Side-chain changes in an antibody Fv modelled against ribosomal protein uL29

The target was the bacterial large ribosomal subunit protein uL29: MKAAELRDMDLEGLSQTVRDLEEELFKLRLQNVTHQLESPIIIRKLRRDLARCRTILRERESNG

The starting antibody Fv was: VH: QVQLQESGPGLVKPSETLSLTCAVSGYSISSFFVWGWIRQPPGKGLEWIGSIFLYGSTNYNPSLKSRVTISVDTSKNQFSLKLSSVTAADTAVYYCAGRLLGRRNNYNWGQGTLVTVSS VL: QSVLTQPPSVSAAPGQKVTISCSGSSSNIGRYGVSWYQQLPGTAPKKLIYDSSNRASGIPDRFSGSKSGTSATLGITGLQTGDEADYYCGTEDSNRRLVFGGGTKLEIK

The two are predicted to dock like this:
């Protein structure tokens, strides 16, 4: 997930992306604590992607 | 232009596994956030079967849950459905569908494929 | 029993206008909006409206959508005989399931 692609989204699309990633993160964390997740490294990747989305969303809300 | 196309056997015997593939063209399947399957029994409404999400979580219709497996093969740009232990009640048109990140309620659908469960 | 509620049928004459309702809850339509699909006999569902009010590509502006609270409405003006079809509303819910209405048959009389 590249910052440039996220910056091309409108505000609603970016907000929905944050919600999409938050819901996925919740589900994967549940799978991890129940030992159903084969590769926990995917949670770290998702957290990194989510943090990037939140940063860009905050930038858009400040400027707009 | 993104295109989704279902493929697989149109006739499946009772107690066997229904197996379908959705081929995606025009977009990388890695650009989708959700890959899902929906079915429609003849003359009836739409029934969601299940979904698999970009980072690997799954969600299946509780009435089908123990029988459903959805998987993604990014190298082939495809995702698949397996529905085990089928009966005549599983006869339906099966659709694949997917949506991009941030595009909630904006699914792209396949053309559908009829699967008949019969001896 | 469908999670979203639609009338079973509506009818109108050519050139007239109809609306089709879709009732849900705060855990689905209220939170995520709605999409609308047209299903002509023997064909796959065709996306008309996404995100409650946005027309899909190639859909004429006589199709419109709106949302108020936990309910949504599809409007069709200038009705043509080719509009005779089943119409479905759909959305995701808070449990990440995809839920649909039971469908509304539009009859052109």
């Amino acid at each position: 997930m590249k910052a440039a692609e996220l910056r091309d989204m409108d505000l609603e699309g970016l907000s929905q992306t944050v919600r999409d990633l938050e819901e996925e993160l919740f589900k994967l964390r549940l799978q991890n604590v129940t030992h159903q997740l084969e590769s926990p490294i995917i949670i770290r990747k998702l957290r990194r992607d989510l943090a990037r989305c939140r940063t860009i969303l905050r930038e858009r809300e400040s400027n707009g | 232009q993104v295109q989704l196309q279902e493929s697989g056997p149109g006739l499946v015997k009772p107690s066997e596994t229904l197996s379908l593939t959705c081929a995606v063209s025009g977009y990388s399947i890695s650009s989708f956030f959700v890959w899902g399957w929906i079915r429609q029994p003849p003359g009836k409404g739409l029934e969601w079967i299940g979904s698999i999400f970009l980072y690997g979580s799954t969600n299946y219709n509780p009435s089908l849950k123990s029988r459903v497996t959805i998987s993604v093969d990014t190298s082939k740009n495809q995702f698949s459905l397996k529905l085990s232990s089928v009966t005549a009640a599983d006869t339906a048109v099966y659709y694949c569908a997917g949506r991009l990140l941030g595009r909630r309620n904006n699914y792209n659908w396949g053309q559908g494929t009829l699967v008949t469960v019969s001896s | 029993q469908s999670v979203l509620t639609q009338p079973p049928s509506v009818s109108a004459a050519p050139g007239q206008k109809v609306t089709i309702s879709c009732s849900g809850s705060s855990s689905n339509i209220g939170r995520y909006g709605v999409s609308w699909y047209q299903q002509l006999p023997g064909t796959a569902p065709k996306k008309l409206i996404y995100d409650s009010s946005n027309r899909a590509s190639g859909i004429p502006d006589r199709f419109s959508g709106s949302k108020s609270g936990t309910s949504a409405t599809l409007g069709i003006t200038g009705l043509q005989t080719g509009d005779e079809a089943d119409y479905y509303c759909g959305t995701e819910d808070s449990n990440r399931r995809l839920v649909f209405g039971g469908g509304t048959k539009l009859e052109i009389k």

The site was mostly helical, with an acidic strip formed by Asp20, Glu23 and Glu24 and a nonpolar patch around Leu21, Ile42 and Leu46, beside Asp49. Antibody residues are marked heavy or light and numbered sequentially along each chain; all others belong to the target. Every structure here was computed, and every verdict reflects a predicted interface score rather than a measured affinity. Each step was compared with the current lead, initially the starting Fv.

Step 1. Changing heavy Gly102 to Leu and light Asp51 to Ser was predicted to be severely damaging. The glycine, in CDR-H3, had hydrogen bonded through its backbone to Thr17 and Asp20, whereas the aspartate only grazed Gln16. The variant could not be placed reliably. A side chain may have disturbed the loop's close approach, though the two changes could not be separated.

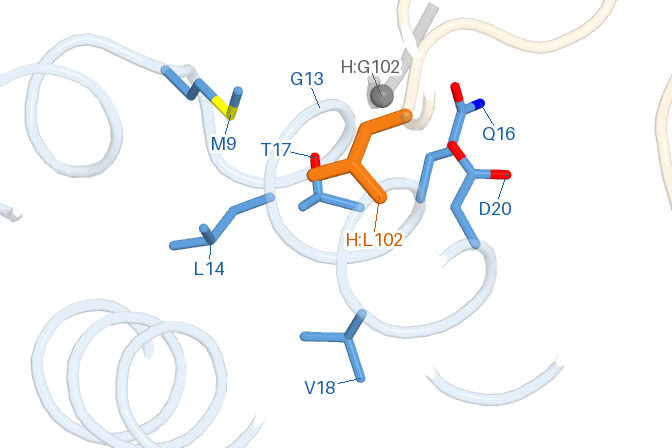
Heavy Gly102 to Leu, overlaid on the earlier pose near Thr17 and Asp20, with the old side chain gray, the new one orange and target residues blue. Dashes in these pictures mark polar contacts in a single prediction; only those that persist from model to model count as bonds in the text.

Step 2. Heavy Phe53 to Tyr with heavy Tyr55 to Asn had a strongly negative predicted effect. Both sat in CDR-H2. Phe53 had rested against Glu24, while Tyr55 covered Leu21, Glu24, Ile42, Lys45 and Leu46 and hydrogen bonded to Asp49. No dependable pose emerged, plausibly because a small amide cannot cover the same nonpolar surface as a ring.

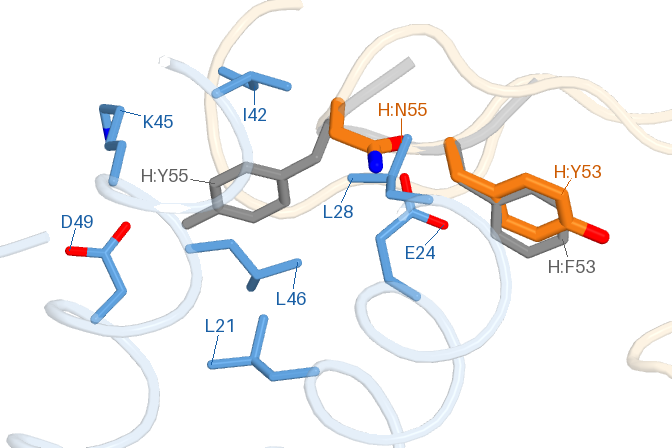
Heavy Tyr55 to Asn and Phe53 to Tyr, overlaid on the earlier pose near Glu24, Ile42, Leu46 and Asp49.

Step 3. With heavy Tyr55 to Lys and heavy Ser57 to Thr, the design was inferior by the score. Threonine kept a hydrogen bond to Glu24, as serine had, but lysine found no stable partner. The pose moved, bringing heavy Phe32 against Leu6, Asp49 and Cys53 and taking heavy Phe33 off Asp20 and Glu24. Losing the tyrosine seemed the likelier cause.

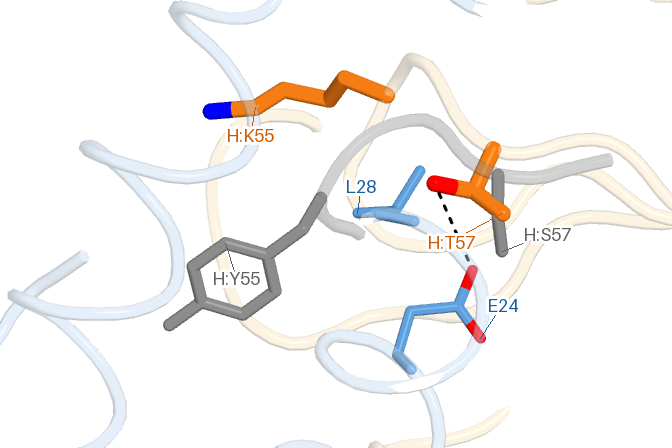
Heavy Tyr55 to Lys and Ser57 to Thr near Glu24 and Leu28, with the old binder overlaid on the new pose.

Step 4. Heavy Phe53 to Tyr and heavy Arg99 to Asn were predicted to be tolerated, scoring about level, and were not kept. The new tyrosine only brushed Glu24, and asparagine gave up the arginine's salt bridge with Asp20. Other CDR-H3 contacts with Gln16, Thr17 and Asp20 also went, so that salt bridge appeared dispensable here.

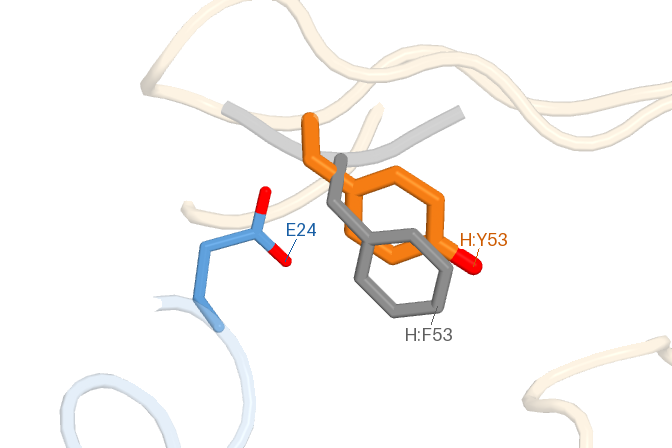
Heavy Phe53 to Tyr beside Glu24.

Step 5. The predicted effect of heavy Phe33 to Thr and light Arg96 to Ile was negative. Threonine lost the ring's packing against Asp20 and Glu24. Isoleucine, unable to replace the arginine's salt bridge with Glu24, merely skimmed Asp20 and Glu23. Both changes took contacts away from the acidic strip, and a new hydrogen bond from heavy Asn59 to Lys27 apparently did not compensate.

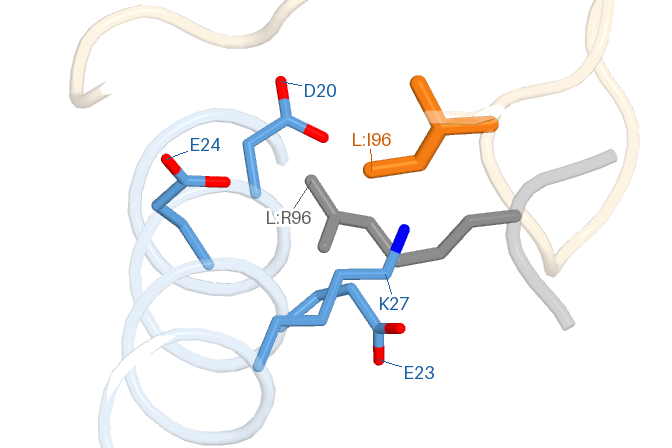
Light Arg96 to Ile near Asp20, Glu23 and Glu24.

Step 6. Replacing heavy Ser57 with Gly and heavy Gly102 with Glu left the design far inferior by the score, with no trustworthy pose. The first change removed a hydroxyl that had bonded to Glu24. The second put a carboxylate where the backbone had met Thr17 and Asp20, and may have added charge repulsion.

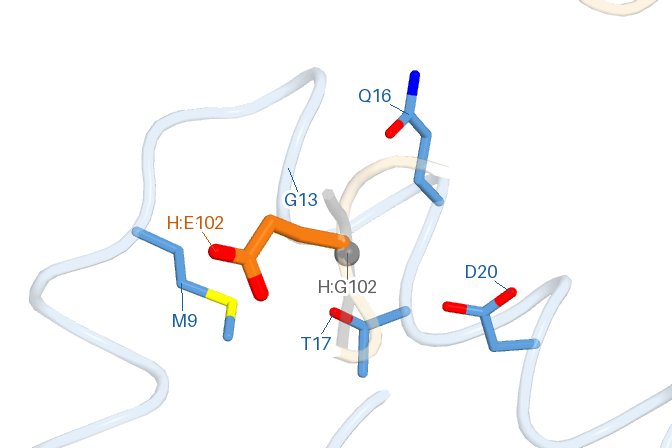
Heavy Gly102 to Glu, overlaid on the earlier pose near Thr17 and Asp20.

Step 7. Heavy Trp35 to Pro together with light Tyr32 to Gly had an essentially neutral predicted effect, and the current lead stayed. Position 35 had no lasting target contact either way, while glycine lost the tyrosine's hydrogen bond to Glu23. Heavy Phe32 gained packing on Met1, Glu5 and Met9, perhaps offsetting contacts lost by heavy Phe33 and Tyr55.

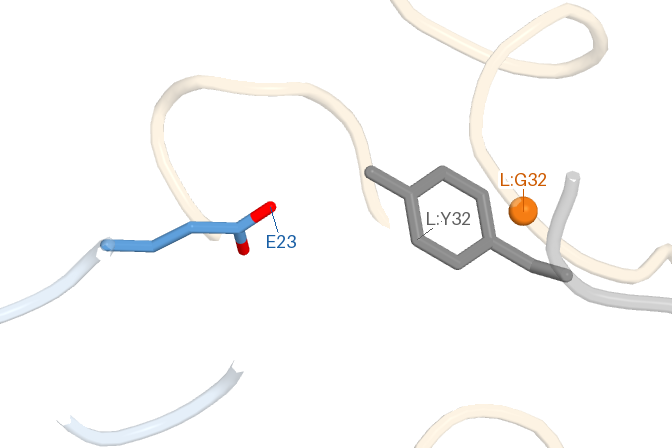
Light Tyr32 to Gly beside Glu23.

Step 8. Heavy Ser57 to Glu plus light Tyr32 to Thr was predicted to be damaging. Glutamate still leaned on Lys27, but exchanged serine's hydrogen bonds to Glu24 for a close approach of like charges. Threonine lost the bond to Glu23. Since step 7 had lost that bond at little net cost, repulsion was the more probable explanation.

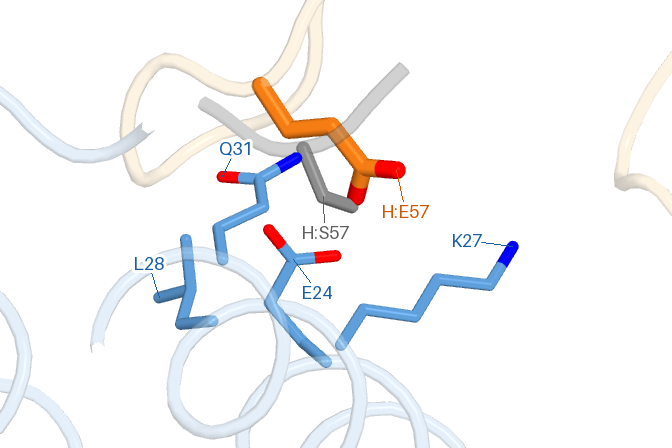
Heavy Ser57 to Glu near Glu24 and Lys27.

Step 9. For heavy Tyr55 to Phe with heavy Gly102 to Glu, the predicted effect was sharply negative, and the pose was too uncertain to read. Phenylalanine lacks the hydroxyl suited to bonding with Asp49, and glutamate again brought negative charge to a position next to Asp20. Either could have contributed.

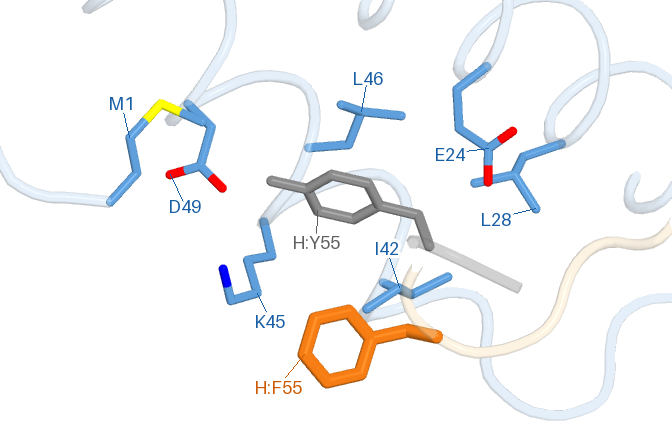
Heavy Tyr55 to Phe, overlaid on the earlier pose near Ile42, Leu46 and Asp49.

Step 10. Heavy Gly102 to Arg and light Arg96 to Val proved much inferior by the score. No reliable complex was obtained. Valine could not reproduce the salt bridge with Glu24. Arginine might have complemented Asp20, yet this pair fared as poorly as those with leucine or glutamate at 102, suggesting that charge alone was not the issue.

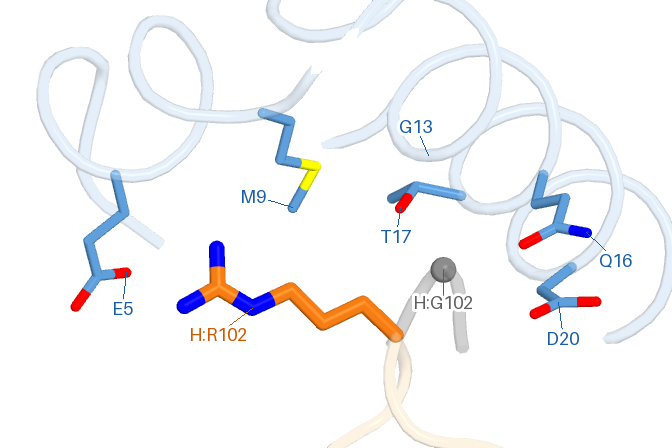
Heavy Gly102 to Arg near Gln16, Thr17 and Asp20.

Step 11. Changing heavy Phe33 to Ser and heavy Tyr55 to Phe was predicted to be very damaging. Serine lost the packing on Asp20 and Glu24. Phenylalanine stayed on Ile42, Lys45 and Leu46, but without Leu21, Glu24 or the hydrogen bond to Asp49. The pose shifted, and heavy Arg104 lost its bonds to Gln16 and Glu23. A ring at 55 was evidently not enough in this combination.

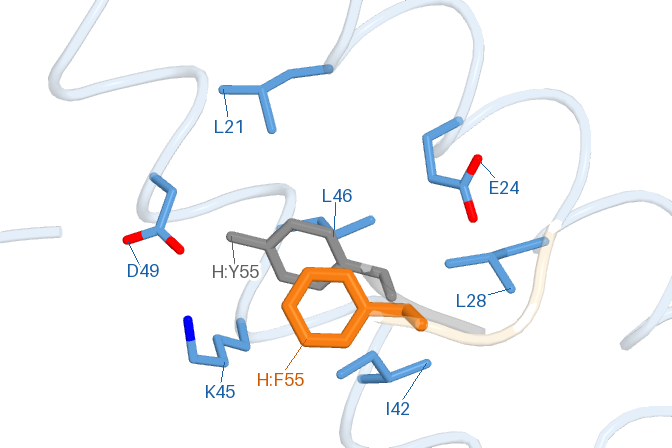
Heavy Tyr55 to Phe among Leu21, Ile42, Lys45, Leu46 and Asp49.

Step 12. Heavy Ser57 to Thr with heavy Tyr107 to Asp had a positive predicted effect and became the current lead. In a shifted pose, threonine traded serine's hydrogen bonds for light touches on Glu24, Leu28, Leu37 and Ile42. Position 107 stayed off the target. Heavy Leu101 and Arg104 gained packing on Asp20, so the benefit may have come from reseating the Fv, though neither change could be credited alone.

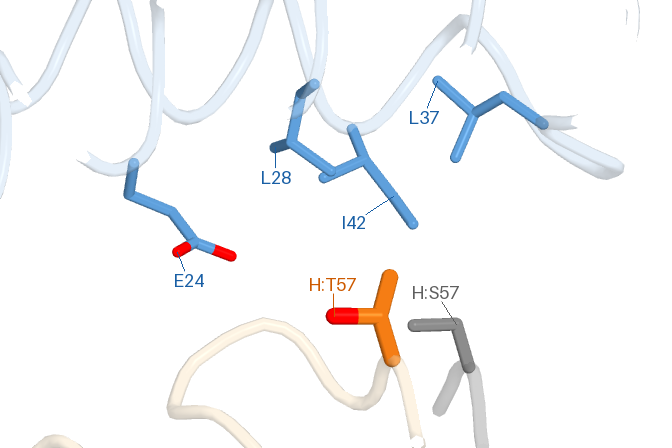
Heavy Ser57 to Thr near Glu24, Leu28, Leu37 and Ile42, with the old binder overlaid on the new pose.

Step 13. Heavy Trp35 to Lys and heavy Arg104 to Lys were predicted to be advantageous, and both were carried forward. Lys35, like the tryptophan, made no steady contact. Arg104 had formed salt bridges with Asp20 and Glu23 but also lay near the like-charged Arg19; lysine simply packed on Gln16. The light chain lost salt bridges to Glu24 and Lys27, while the backbones of heavy Leu54 and Tyr55 gained hydrogen bonds to Glu24. That closer CDR-H2 fit may have outweighed the losses.

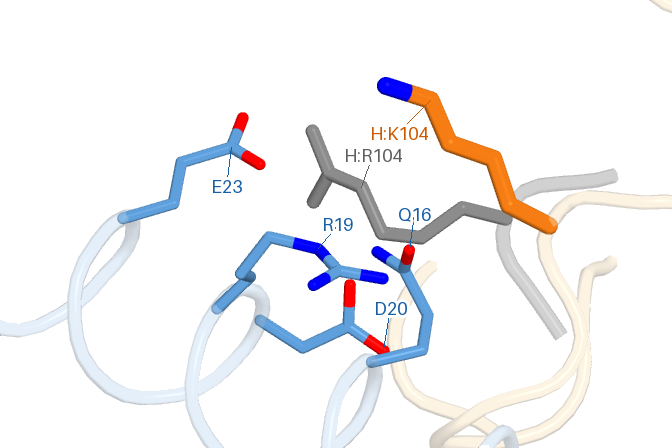
Heavy Arg104 to Lys near Gln16, Arg19, Asp20 and Glu23.

Step 14. The predicted effect of heavy Phe53 to Tyr with heavy Tyr55 to Asp was strongly negative. Tyr53 only grazed Glu24 and Lys27, where phenylalanine had packed. Asp55 formed a salt bridge with Lys27, but left the nonpolar patch and Asp49 and sat close to Glu24's negative charge. The pose moved, and heavy Leu54 and Gly56 lost their backbone bonds to Glu24. Given step 4, the aspartate was the main suspect.

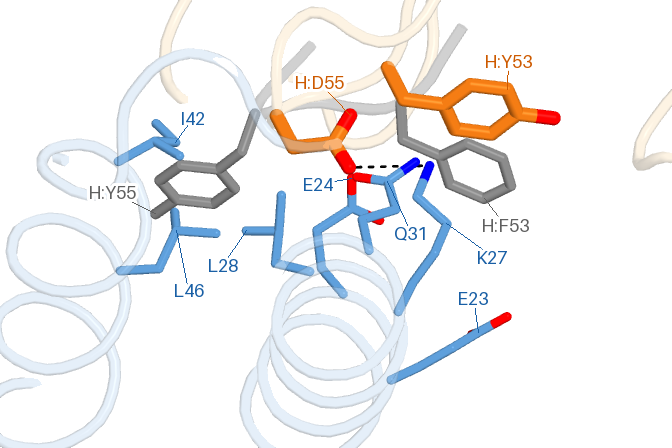
Heavy Tyr55 to Asp and Phe53 to Tyr near Glu24, Lys27, Leu28 and Ile42.

Step 15. Heavy Phe53 to Tyr and heavy Gly102 to Arg made the design markedly inferior by the score. Tyr53 kept the packing on Glu24 but not Lys27. Arg102 lost the glycine's backbone bond to Asp20 and made only glancing contact with Glu5, Asp8 and Met9, while heavy Phe33 came off Glu23 and Glu24. As Tyr53 had been tolerated in step 4, suspicion fell chiefly on position 102.

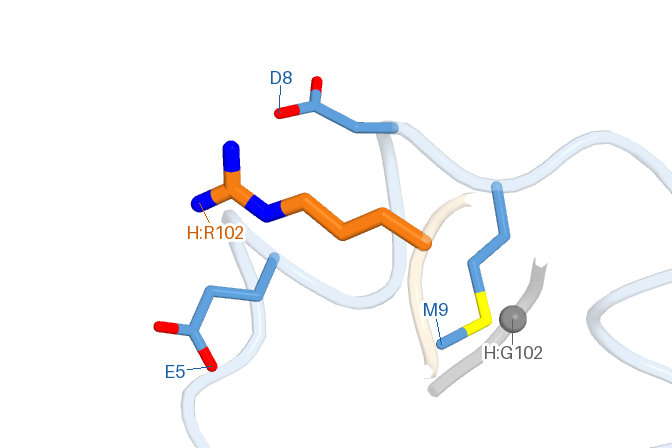
Heavy Gly102 to Arg near Glu5, Asp8 and Met9, with the old binder overlaid on the new pose.

Step 16. With heavy Arg103 to Gln and heavy Asp107 to Tyr, the design was superior by the score and became the current lead. Position 103 only brushed Gln16 before and after, and the restored Tyr107 stayed clear of the target, so direct contacts did not explain the gain. Elsewhere, heavy Thr57 packed on Leu28 and heavy Gly102 regained its backbone bond to Thr17, while heavy Leu101 left Thr17 and Asp20.

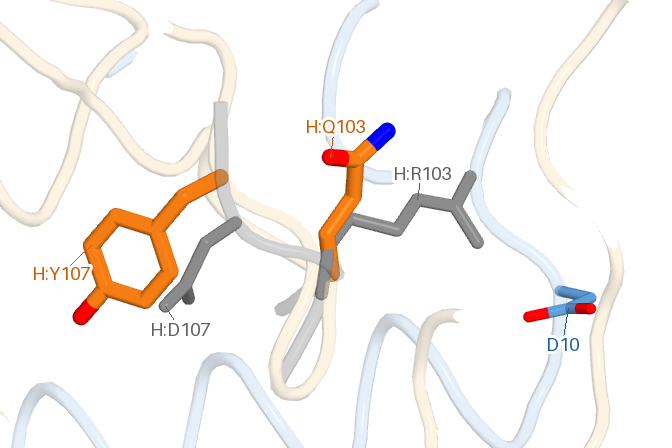
Heavy Arg103 to Gln and Asp107 to Tyr, shown with target Asp10.

Step 17. Heavy Gly102 to Leu with light Asp51 to Gly was predicted to be highly damaging. Leucine kept the backbone bond to Thr17 and packed on Leu6, Met9 and Thr17, while the light-chain change removed a like charge near Glu12. Both looked helpful locally, although heavy Tyr55 lost packing on Asp49 and heavy Lys104 left Gln16. The contacts did not account for so large a drop.

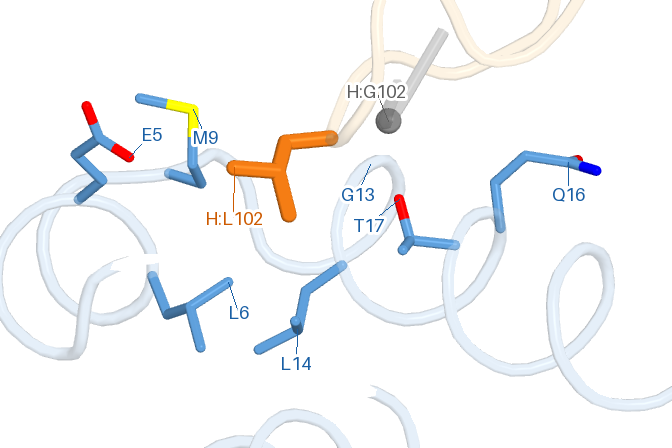
Heavy Gly102 to Leu near Leu6, Met9 and Thr17.

The best design overall came from step 16: VH: QVQLQESGPGLVKPSETLSLTCAVSGYSISSFFVKGWIRQPPGKGLEWIGSIFLYGTTNYNPSLKSRVTISVDTSKNQFSLKLSSVTAADTAVYYCAGRLLGQKNNYNWGQGTLVTVSS VL: QSVLTQPPSVSAAPGQKVTISCSGSSSNIGRYGVSWYQQLPGTAPKKLIYDSSNRASGIPDRFSGSKSGTSATLGITGLQTGDEADYYCGTEDSNRRLVFGGGTKLEIK

It differed from the start by heavy Trp35 to Lys, Ser57 to Thr, Arg103 to Gln and Arg104 to Lys. It was far superior by the score, and its interface was modelled with confidence.

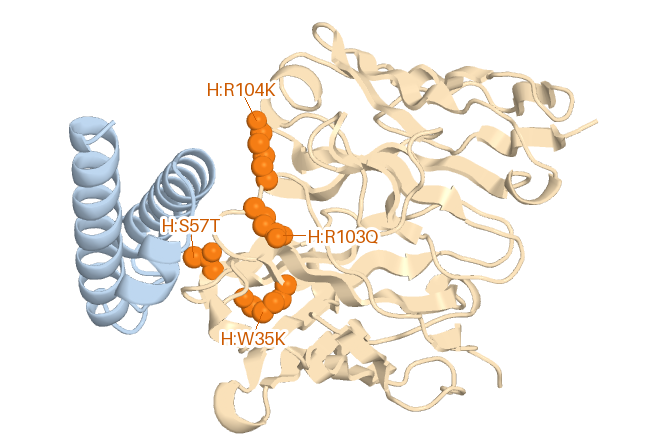
The whole final complex, with the target pale blue, the binder pale orange and side chains that differ from the start as orange spheres.

The predictions favored an interface centered on CDR-H2. Heavy 55 wanted tyrosine, with its ring on Leu21, Ile42 and Leu46 and a hydrogen bond to Asp49. The backbone of heavy 54 through 57 bonded to Glu24, and a small hydroxyl side chain suited 57, where threonine also reached Lys27 and Leu28. Aromatic rings at heavy 33 and 53 lay against the acidic strip. Heavy 102 was best left as glycine, possibly for the loop conformations it permits.

Positive charge suited the acidic strip: light Arg96 ended up paired with Asp20 and Glu23, light Arg31 with Glu23 and heavy Arg99 with Asp20. Yet not every salt bridge was needed, as the steps at heavy 99 and 104 showed. The predictions argued against acidic side chains next to Glu24, small residues at heavy 33, nonpolar ones at light 96, and the tested replacements for heavy Tyr55 and Gly102. Because changes always came in pairs, these preferences remain inferences.